How does a small protein hold a surface that is greasy in the middle and charged around the edge? The site here is on riboflavin kinase from a Bacteroidales bacterium, an enzyme that phosphorylates riboflavin (vitamin B2); the chain shown may be only one of its domains. Helices and strands line a nonpolar hollow, and loops beside it offer charged side chains and exposed backbone. A binder has to fill the first without wasting the second. The binder is a nanobody, a single antibody domain that reaches its target mainly through three loops, CDR1 to CDR3. Every structure and every verdict on binding below is computed, and none has been measured in a lab.

The target, riboflavin kinase: MERISPGPINFLFIFTVAAPKGRPEEIMEKTTENQVYAGARLLAESGAVREAGRLLGHAVFVEGLVVEGNHIGRTLGYPTANLRLAGHEQIIPAQGVYVGMVKVGGHWYESMVNIGIRPTLDLEHVTIEAHLFDFNEDIYGEPISIHFLDRIRDEMRFPSLGALKDQLQKDRSESLQRLRAFNLQPKAAEEIIFLKKEGN

The starting nanobody: QVQLVESGGGLVQAGGSLRLSCGASGTTISNYDFGWYRQASGKQRELVASIYRDGSTHYADSVKGRFTISRDNAKNTVYLQMNSLKPEDTAVYYCKALFNVPFNSLSYWGQGTQVTVSS

Residues are numbered sequentially along each chain as shown. In the starting model, CDR3 does most of the work. The binder's F103 sits in the hollow among the target's V97, M112, V113 and L168, while P102 covers G73, L76 and Y78. F99 and V101 lie against I72 and L161, and N104 reaches M156 and F158. From CDR1, CDR2 and the framework, D33, S50, Y52, Y37 and L47 gather around one target loop residue, L121.

Is binding to the target enhanced by the I51L + L98P variant? No, it is predicted to be greatly diminished, so the parent sequence stays. In the parent, L98 in CDR3 rests on the target's P119 and T120, while I51 in CDR2 only grazes L121. With both mutations the model finds no reliable placement, so there are no new contacts to read. Proline stiffens a backbone, which may disturb the CDR3 loop, but the two changes aren't separated here.

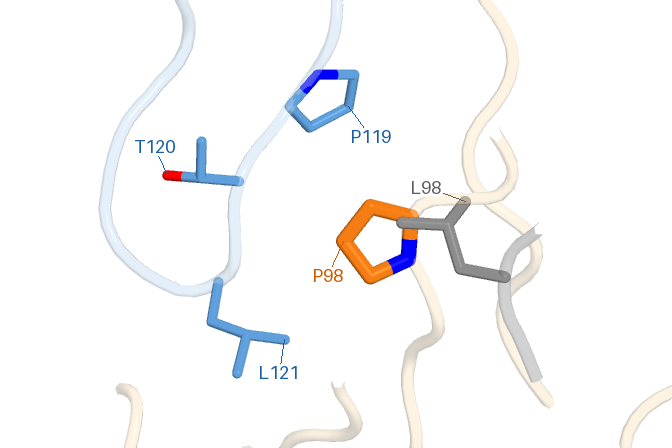
Close-up of L98P near the target's P119, T120 and L121, with the old side chain in gray, the new one in orange and the target in blue. Here and below, any dashes link polar atoms that lie close in one sampled model; the text counts only contacts that most of the models share.

Would the R53S variant hurt the binder's grip on the target? No, predicted binding holds about steady, and the parent sequence is kept. R53 is a CDR2 residue with no lasting contact to the target, and S53 has none either. The binder's L98 picks up a contact with L121, without a visible payoff. Swapping a charged side chain for a small polar one probably matters little where neither touches the target.

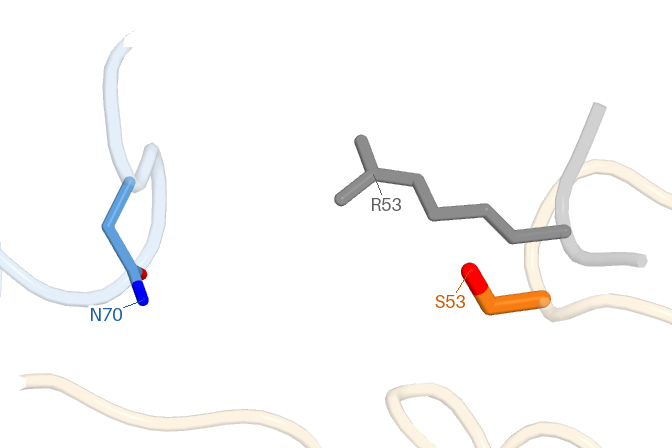
Close-up of R53S, with the target's N70 drawn.

How does F34I + N100R + P102Q + N104I look for binding? Poor: binding is predicted to deteriorate badly, and the parent sequence stands. Three of these mutations fall in CDR3. There, N100 bonds through its backbone to N70, P102 covers G73, L76, Y78 and L168, and N104 uses its side chain to bond to the backbone of M156. F34, in CDR1, lightly touches L121. The variant has no trustworthy pose. Placing polar glutamine on a mostly nonpolar patch is one plausible cost, though four changes at once leave the blame shared.

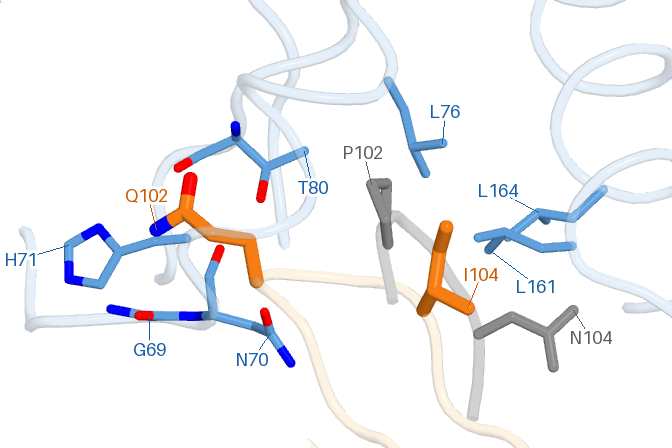
Close-up of P102Q and N104I, laid onto the earlier pose, near the target's N70, L76, T80, L161 and L164.

I would appreciate it if you could let me know whether the N104S + S105D substitution tends to improve or spoil binding to the target. It seems to do neither: the prediction is about level, and the parent sequence remains. S104 reproduces all of N104's contacts, including the side-chain bond to M156's backbone, likely because serine is also a small polar residue. D105 settles on P119 and forms a salt bridge with the target's R157, where S105 had only brushed R118 and P119. Elsewhere, F103 loses H131. The contacts don't show why a new salt bridge brings no predicted gain.

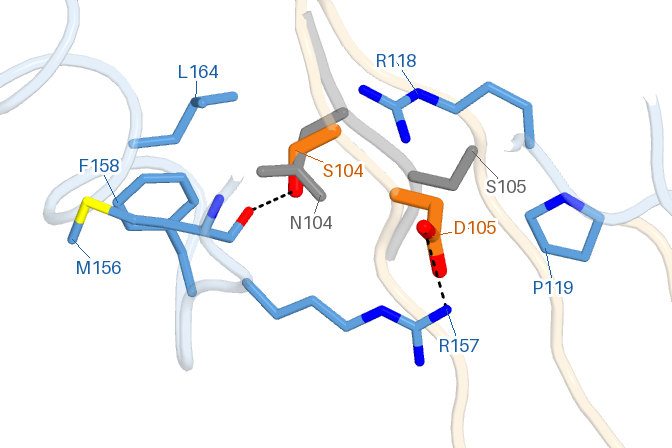
Close-up of N104S and S105D, with the target's R118, M156, R157 and F158.

Relative to the parent sequence, is the G35E + F99L variant a tighter or a looser binder of the target? Much looser, according to the prediction, so it isn't carried forward. G35 is a CDR1 residue that barely reaches L121, and F99 in CDR3 lies on I72 and L161. No dependable pose emerges for the pair. Glutamate brings both bulk and charge to a spot that held no side chain at all, which may be hard to accommodate, but this design can't say which mutation does the damage.

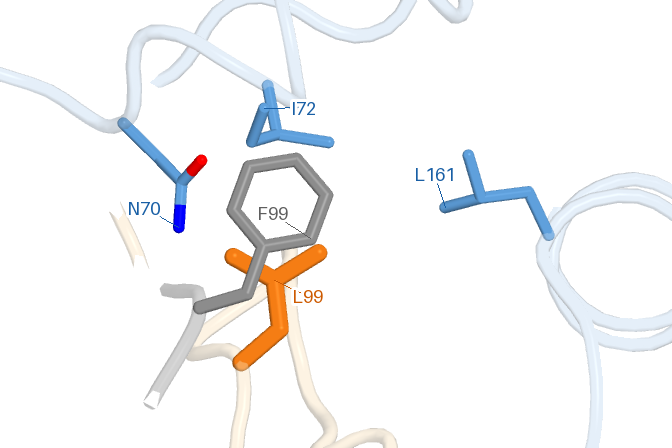
Close-up of F99L from the G35E + F99L design, beside the target's N70, I72 and L161.

Is binding to the target enhanced by the Y52R + N104L variant? No, it is predicted to be diminished, and the parent sequence holds its place. In CDR2, Y52 lies on L121, and R52 loses that contact. In CDR3, L104 still touches F158 but gives up both the backbone bond to R118 and the side-chain bond to M156's backbone. New contacts from N31 to I72 and from S105 to R118 don't make up for it. Leucine's side chain cannot hydrogen-bond, which may explain part of the loss; the share due to Y52R is unknown.

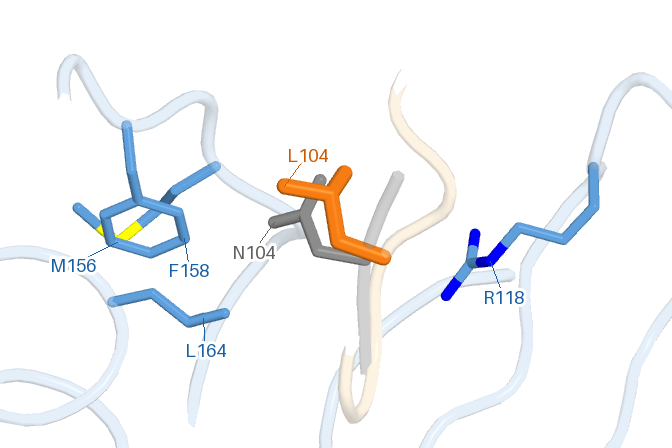
Close-up of N104L, near the target's R118, M156, F158 and L164.

Would the F99L variant, on its own, hurt the binder's grip on the target? No, it is predicted to improve it, and this becomes the new parent sequence. L99 keeps F99's contact with I72 and drops the one with L161, so the contact list gets shorter and doesn't explain the gain. A smaller nonpolar side chain may simply be less crowded here. The result also sheds light on the earlier pair with G35E: both designs start from the same sequence, so G35E is the likely source of that predicted collapse.

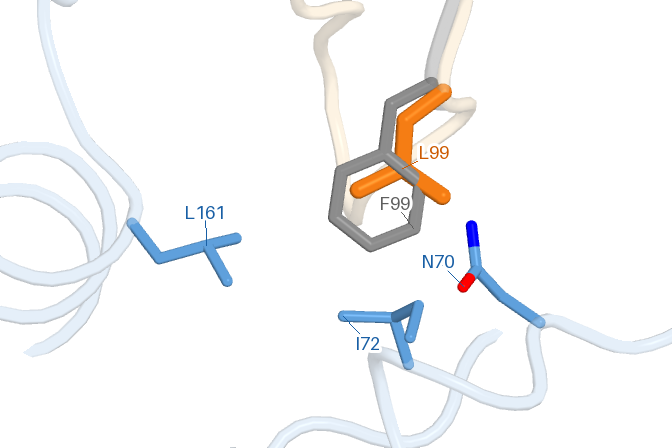
Close-up of F99L as a single mutation, with the target's N70, I72 and L161.

How does F34L + S50N + P102S + F103Y look for binding? Poor, with a steep predicted loss, and the F99L parent is retained. F103 is the side chain in the hollow, touching V97, M112, V113 and L168, with backbone bonds to R118 and E129. P102 covers the neighboring patch, while F34 and S50 sit near L121. The variant can't be placed with confidence. Tyrosine adds a polar hydroxyl to the ring, perhaps an awkward fit in a largely nonpolar pocket, though any of the four could contribute.

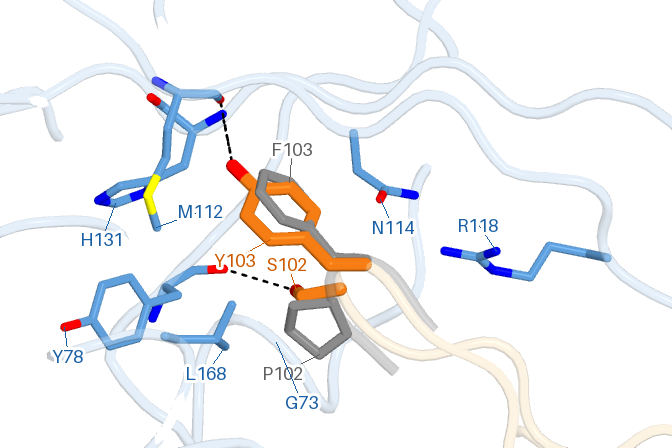
Close-up of P102S and F103Y, among the target's G73, Y78, M112, N114 and L168.

I would appreciate it if you could let me know whether the R53S + N104S + S105D + L106F substitution tends to improve or spoil binding to the target. It tends to improve it, by the model's reckoning, and it becomes the new parent sequence. S53 still touches nothing. S104 keeps F158 but loses the side-chain bond to M156. D105 pairs with R157 and rests on R118 and P119, and F106 adds S160 to L106's contacts with F158 and L161. The larger aromatic surface of F106 may help, but the four mutations arrive together and none can claim the credit.

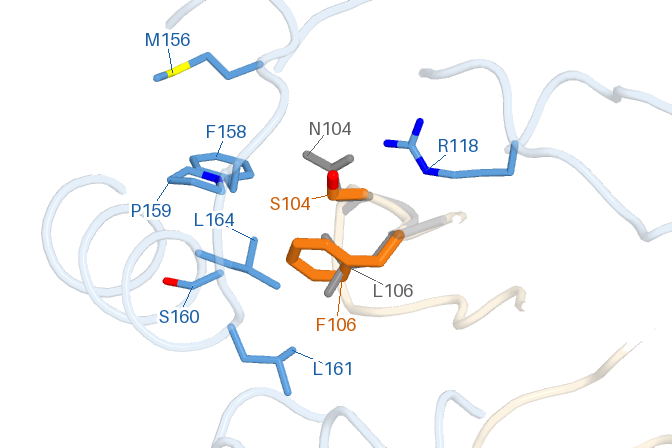
Close-up of N104S and L106F, near the target's M156, F158, S160 and L161.

Relative to the parent sequence, is the D33S + L98I + N100P + F103G variant a tighter or a looser binder of the target? Far looser, the model predicts, so the parent is unchanged. D33 and L98 both touch L121, N100 skims N70 and P119, and F103 fills the hollow. None of the replacements has a reliable pose. Glycine has no side chain, so F103G would leave the pocket without its ring, a likely but unisolated cause.

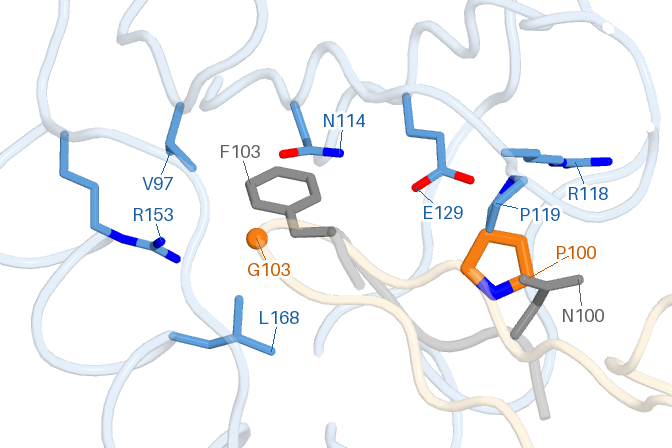
Close-up of N100P and F103G, with the target's V97, N114, P119, E129 and L168.

Is binding to the target enhanced by the S50R + L98I + F103L + D105Y variant? No, the prediction is sharply diminished binding, and the parent sequence stays. S50 is near L121, L98 spans P119, T120 and L121, and D105 holds its salt bridge with R157. Once more the model has no confident placement. Tyrosine carries no negative charge to pair with that arginine, one possible cost among four simultaneous changes.

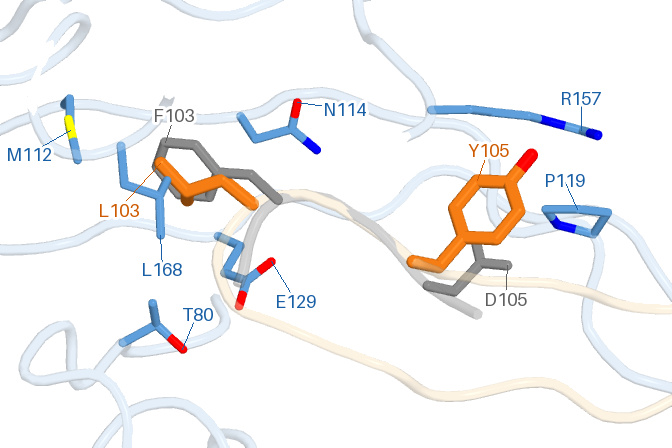
Close-up of F103L and D105Y, near the target's M112, N114, E129, R157 and L168.

Would the N31S + D33S + F103N + S104L variant hurt the binder's grip on the target? Yes, it is predicted to weaken binding severely, and the parent sequence remains. In CDR1, N31 touches I72 and D33 touches L121; in CDR3, F103 occupies the hollow and S104 lies on F158. The new contacts can't be read with any confidence. Asparagine is polar and smaller than phenylalanine, so it is probably a poor filler for the pocket, but the design doesn't isolate it.

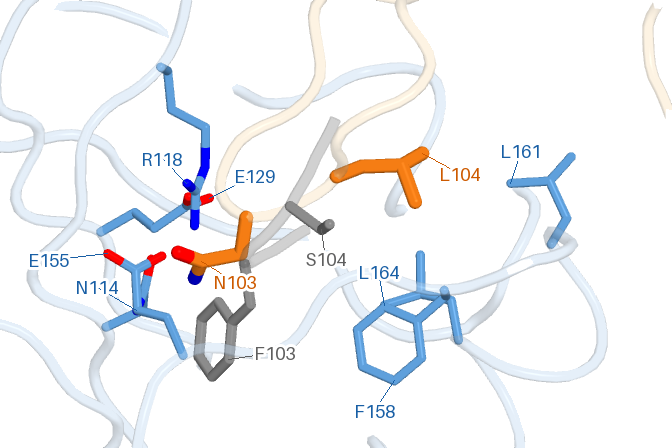
Close-up of F103N and S104L, laid onto the earlier pose, near the target's N114, E129, F158 and L164.

How does F103L look for binding when it is the only mutation? Poor: predicted binding falls a long way, and the parent sequence is kept. This time the pose is readable. L103 keeps N114, E129, L168 and both backbone bonds, but loses V97, M112 and V113. P102 also lets go of L168, while S104 gains L164. Leucine is nonpolar too, so the likely shortfall is its smaller size and missing ring. Since the four-mutation design with F103L had this same parent, that one change could account for much of its predicted loss.

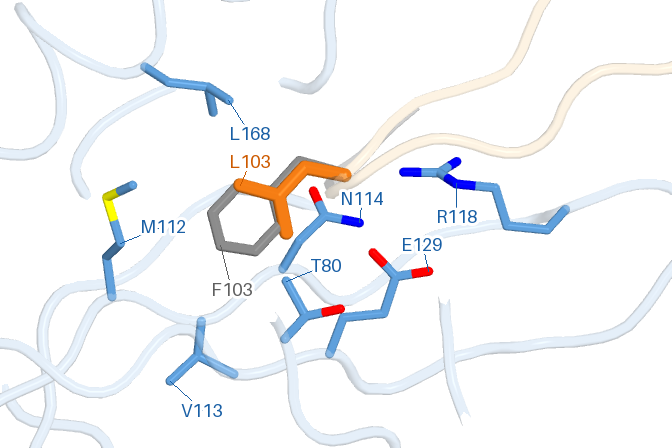
Close-up of F103L alone, among the target's M112, V113, N114, E129 and L168.

I would appreciate it if you could let me know whether the P102T + F103W + S104E + F106W substitution tends to improve or spoil binding to the target. It tends to spoil it, and by a large predicted margin, so the parent sequence stays. Oddly, contacts are plentiful. W103 keeps F103's neighbors and adds D171, E104 forms a salt bridge with R157, and W106 adds L164. T102, however, loses N70, G73 and L76. The contact list doesn't explain so large a drop; strain from fitting two bulkier tryptophans is one possibility.

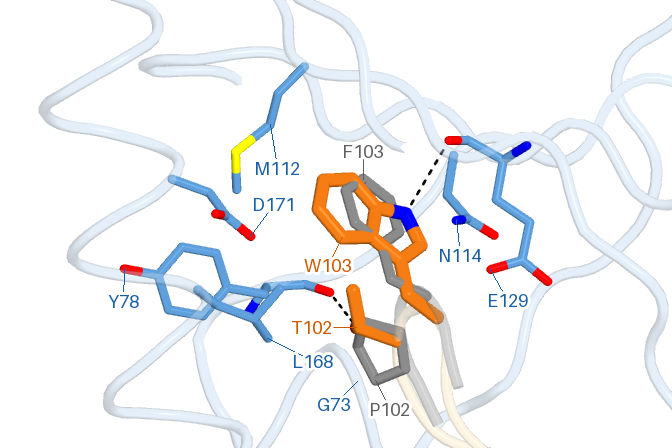
Close-up of P102T and F103W, with the target's G73, Y78, M112, E129 and D171.

Relative to the parent sequence, is the H58S + S107Q variant a tighter or a looser binder of the target? Tighter, by prediction, and it becomes the parent. H58 in CDR2 has no steady contact, and neither does S58. At the end of CDR3, S107 touches nothing, whereas Q107 lies against P119, and N100's side chain now bonds to P119's backbone. Glutamine's longer side chain probably helps it reach the target, though the two mutations aren't tested apart.

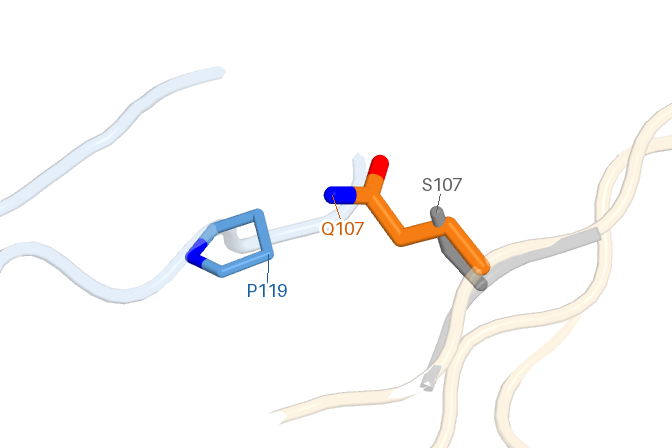
Close-up of S107Q beside the target's P119.

That last variant is the best overall, predicted to bind far better than the start. It carries R53S, H58S, F99L, N104S, S105D, L106F and S107Q.

The final nanobody: QVQLVESGGGLVQAGGSLRLSCGASGTTISNYDFGWYRQASGKQRELVASIYSDGSTSYADSVKGRFTISRDNAKNTVYLQMNSLKPEDTAVYYCKALLNVPFSDFQYWGQGTQVTVSS

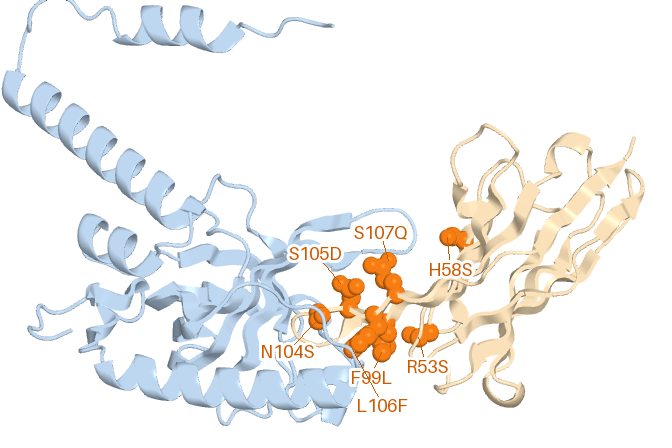
The whole final complex, with the target in pale blue, the binder in pale orange and the side chains that differ from the start as orange spheres.

So what does this target want from a binder? Above all, the predictions favor phenylalanine at 103, filling the hollow formed by V97, M112, V113 and L168. Leucine alone is costly there, and tyrosine, glycine, asparagine and tryptophan all appear in designs that fail badly, though always in company. Beside it, P102 is best left as a compact nonpolar residue: glutamine, serine and threonine occur only in losing combinations. Position 99 favors leucine over phenylalanine, the clearest single gain.

Along the charged edge, a small polar residue suits 104, while an acid at 105 can pair with R157 and, in the final model, R118 too. That salt bridge brought no predicted gain by itself alongside N104S, so it is better seen as compatible than decisive. Phenylalanine at 106 and glutamine at 107 both belong to winning groups, which makes them promising rather than proven. Around L121, the predictions favor keeping D33, Y52 and L98, with the caution that their replacements were never tested alone, and keeping bulk and charge away from G35. Positions 53 and 58 touch nothing and seem to leave room for change.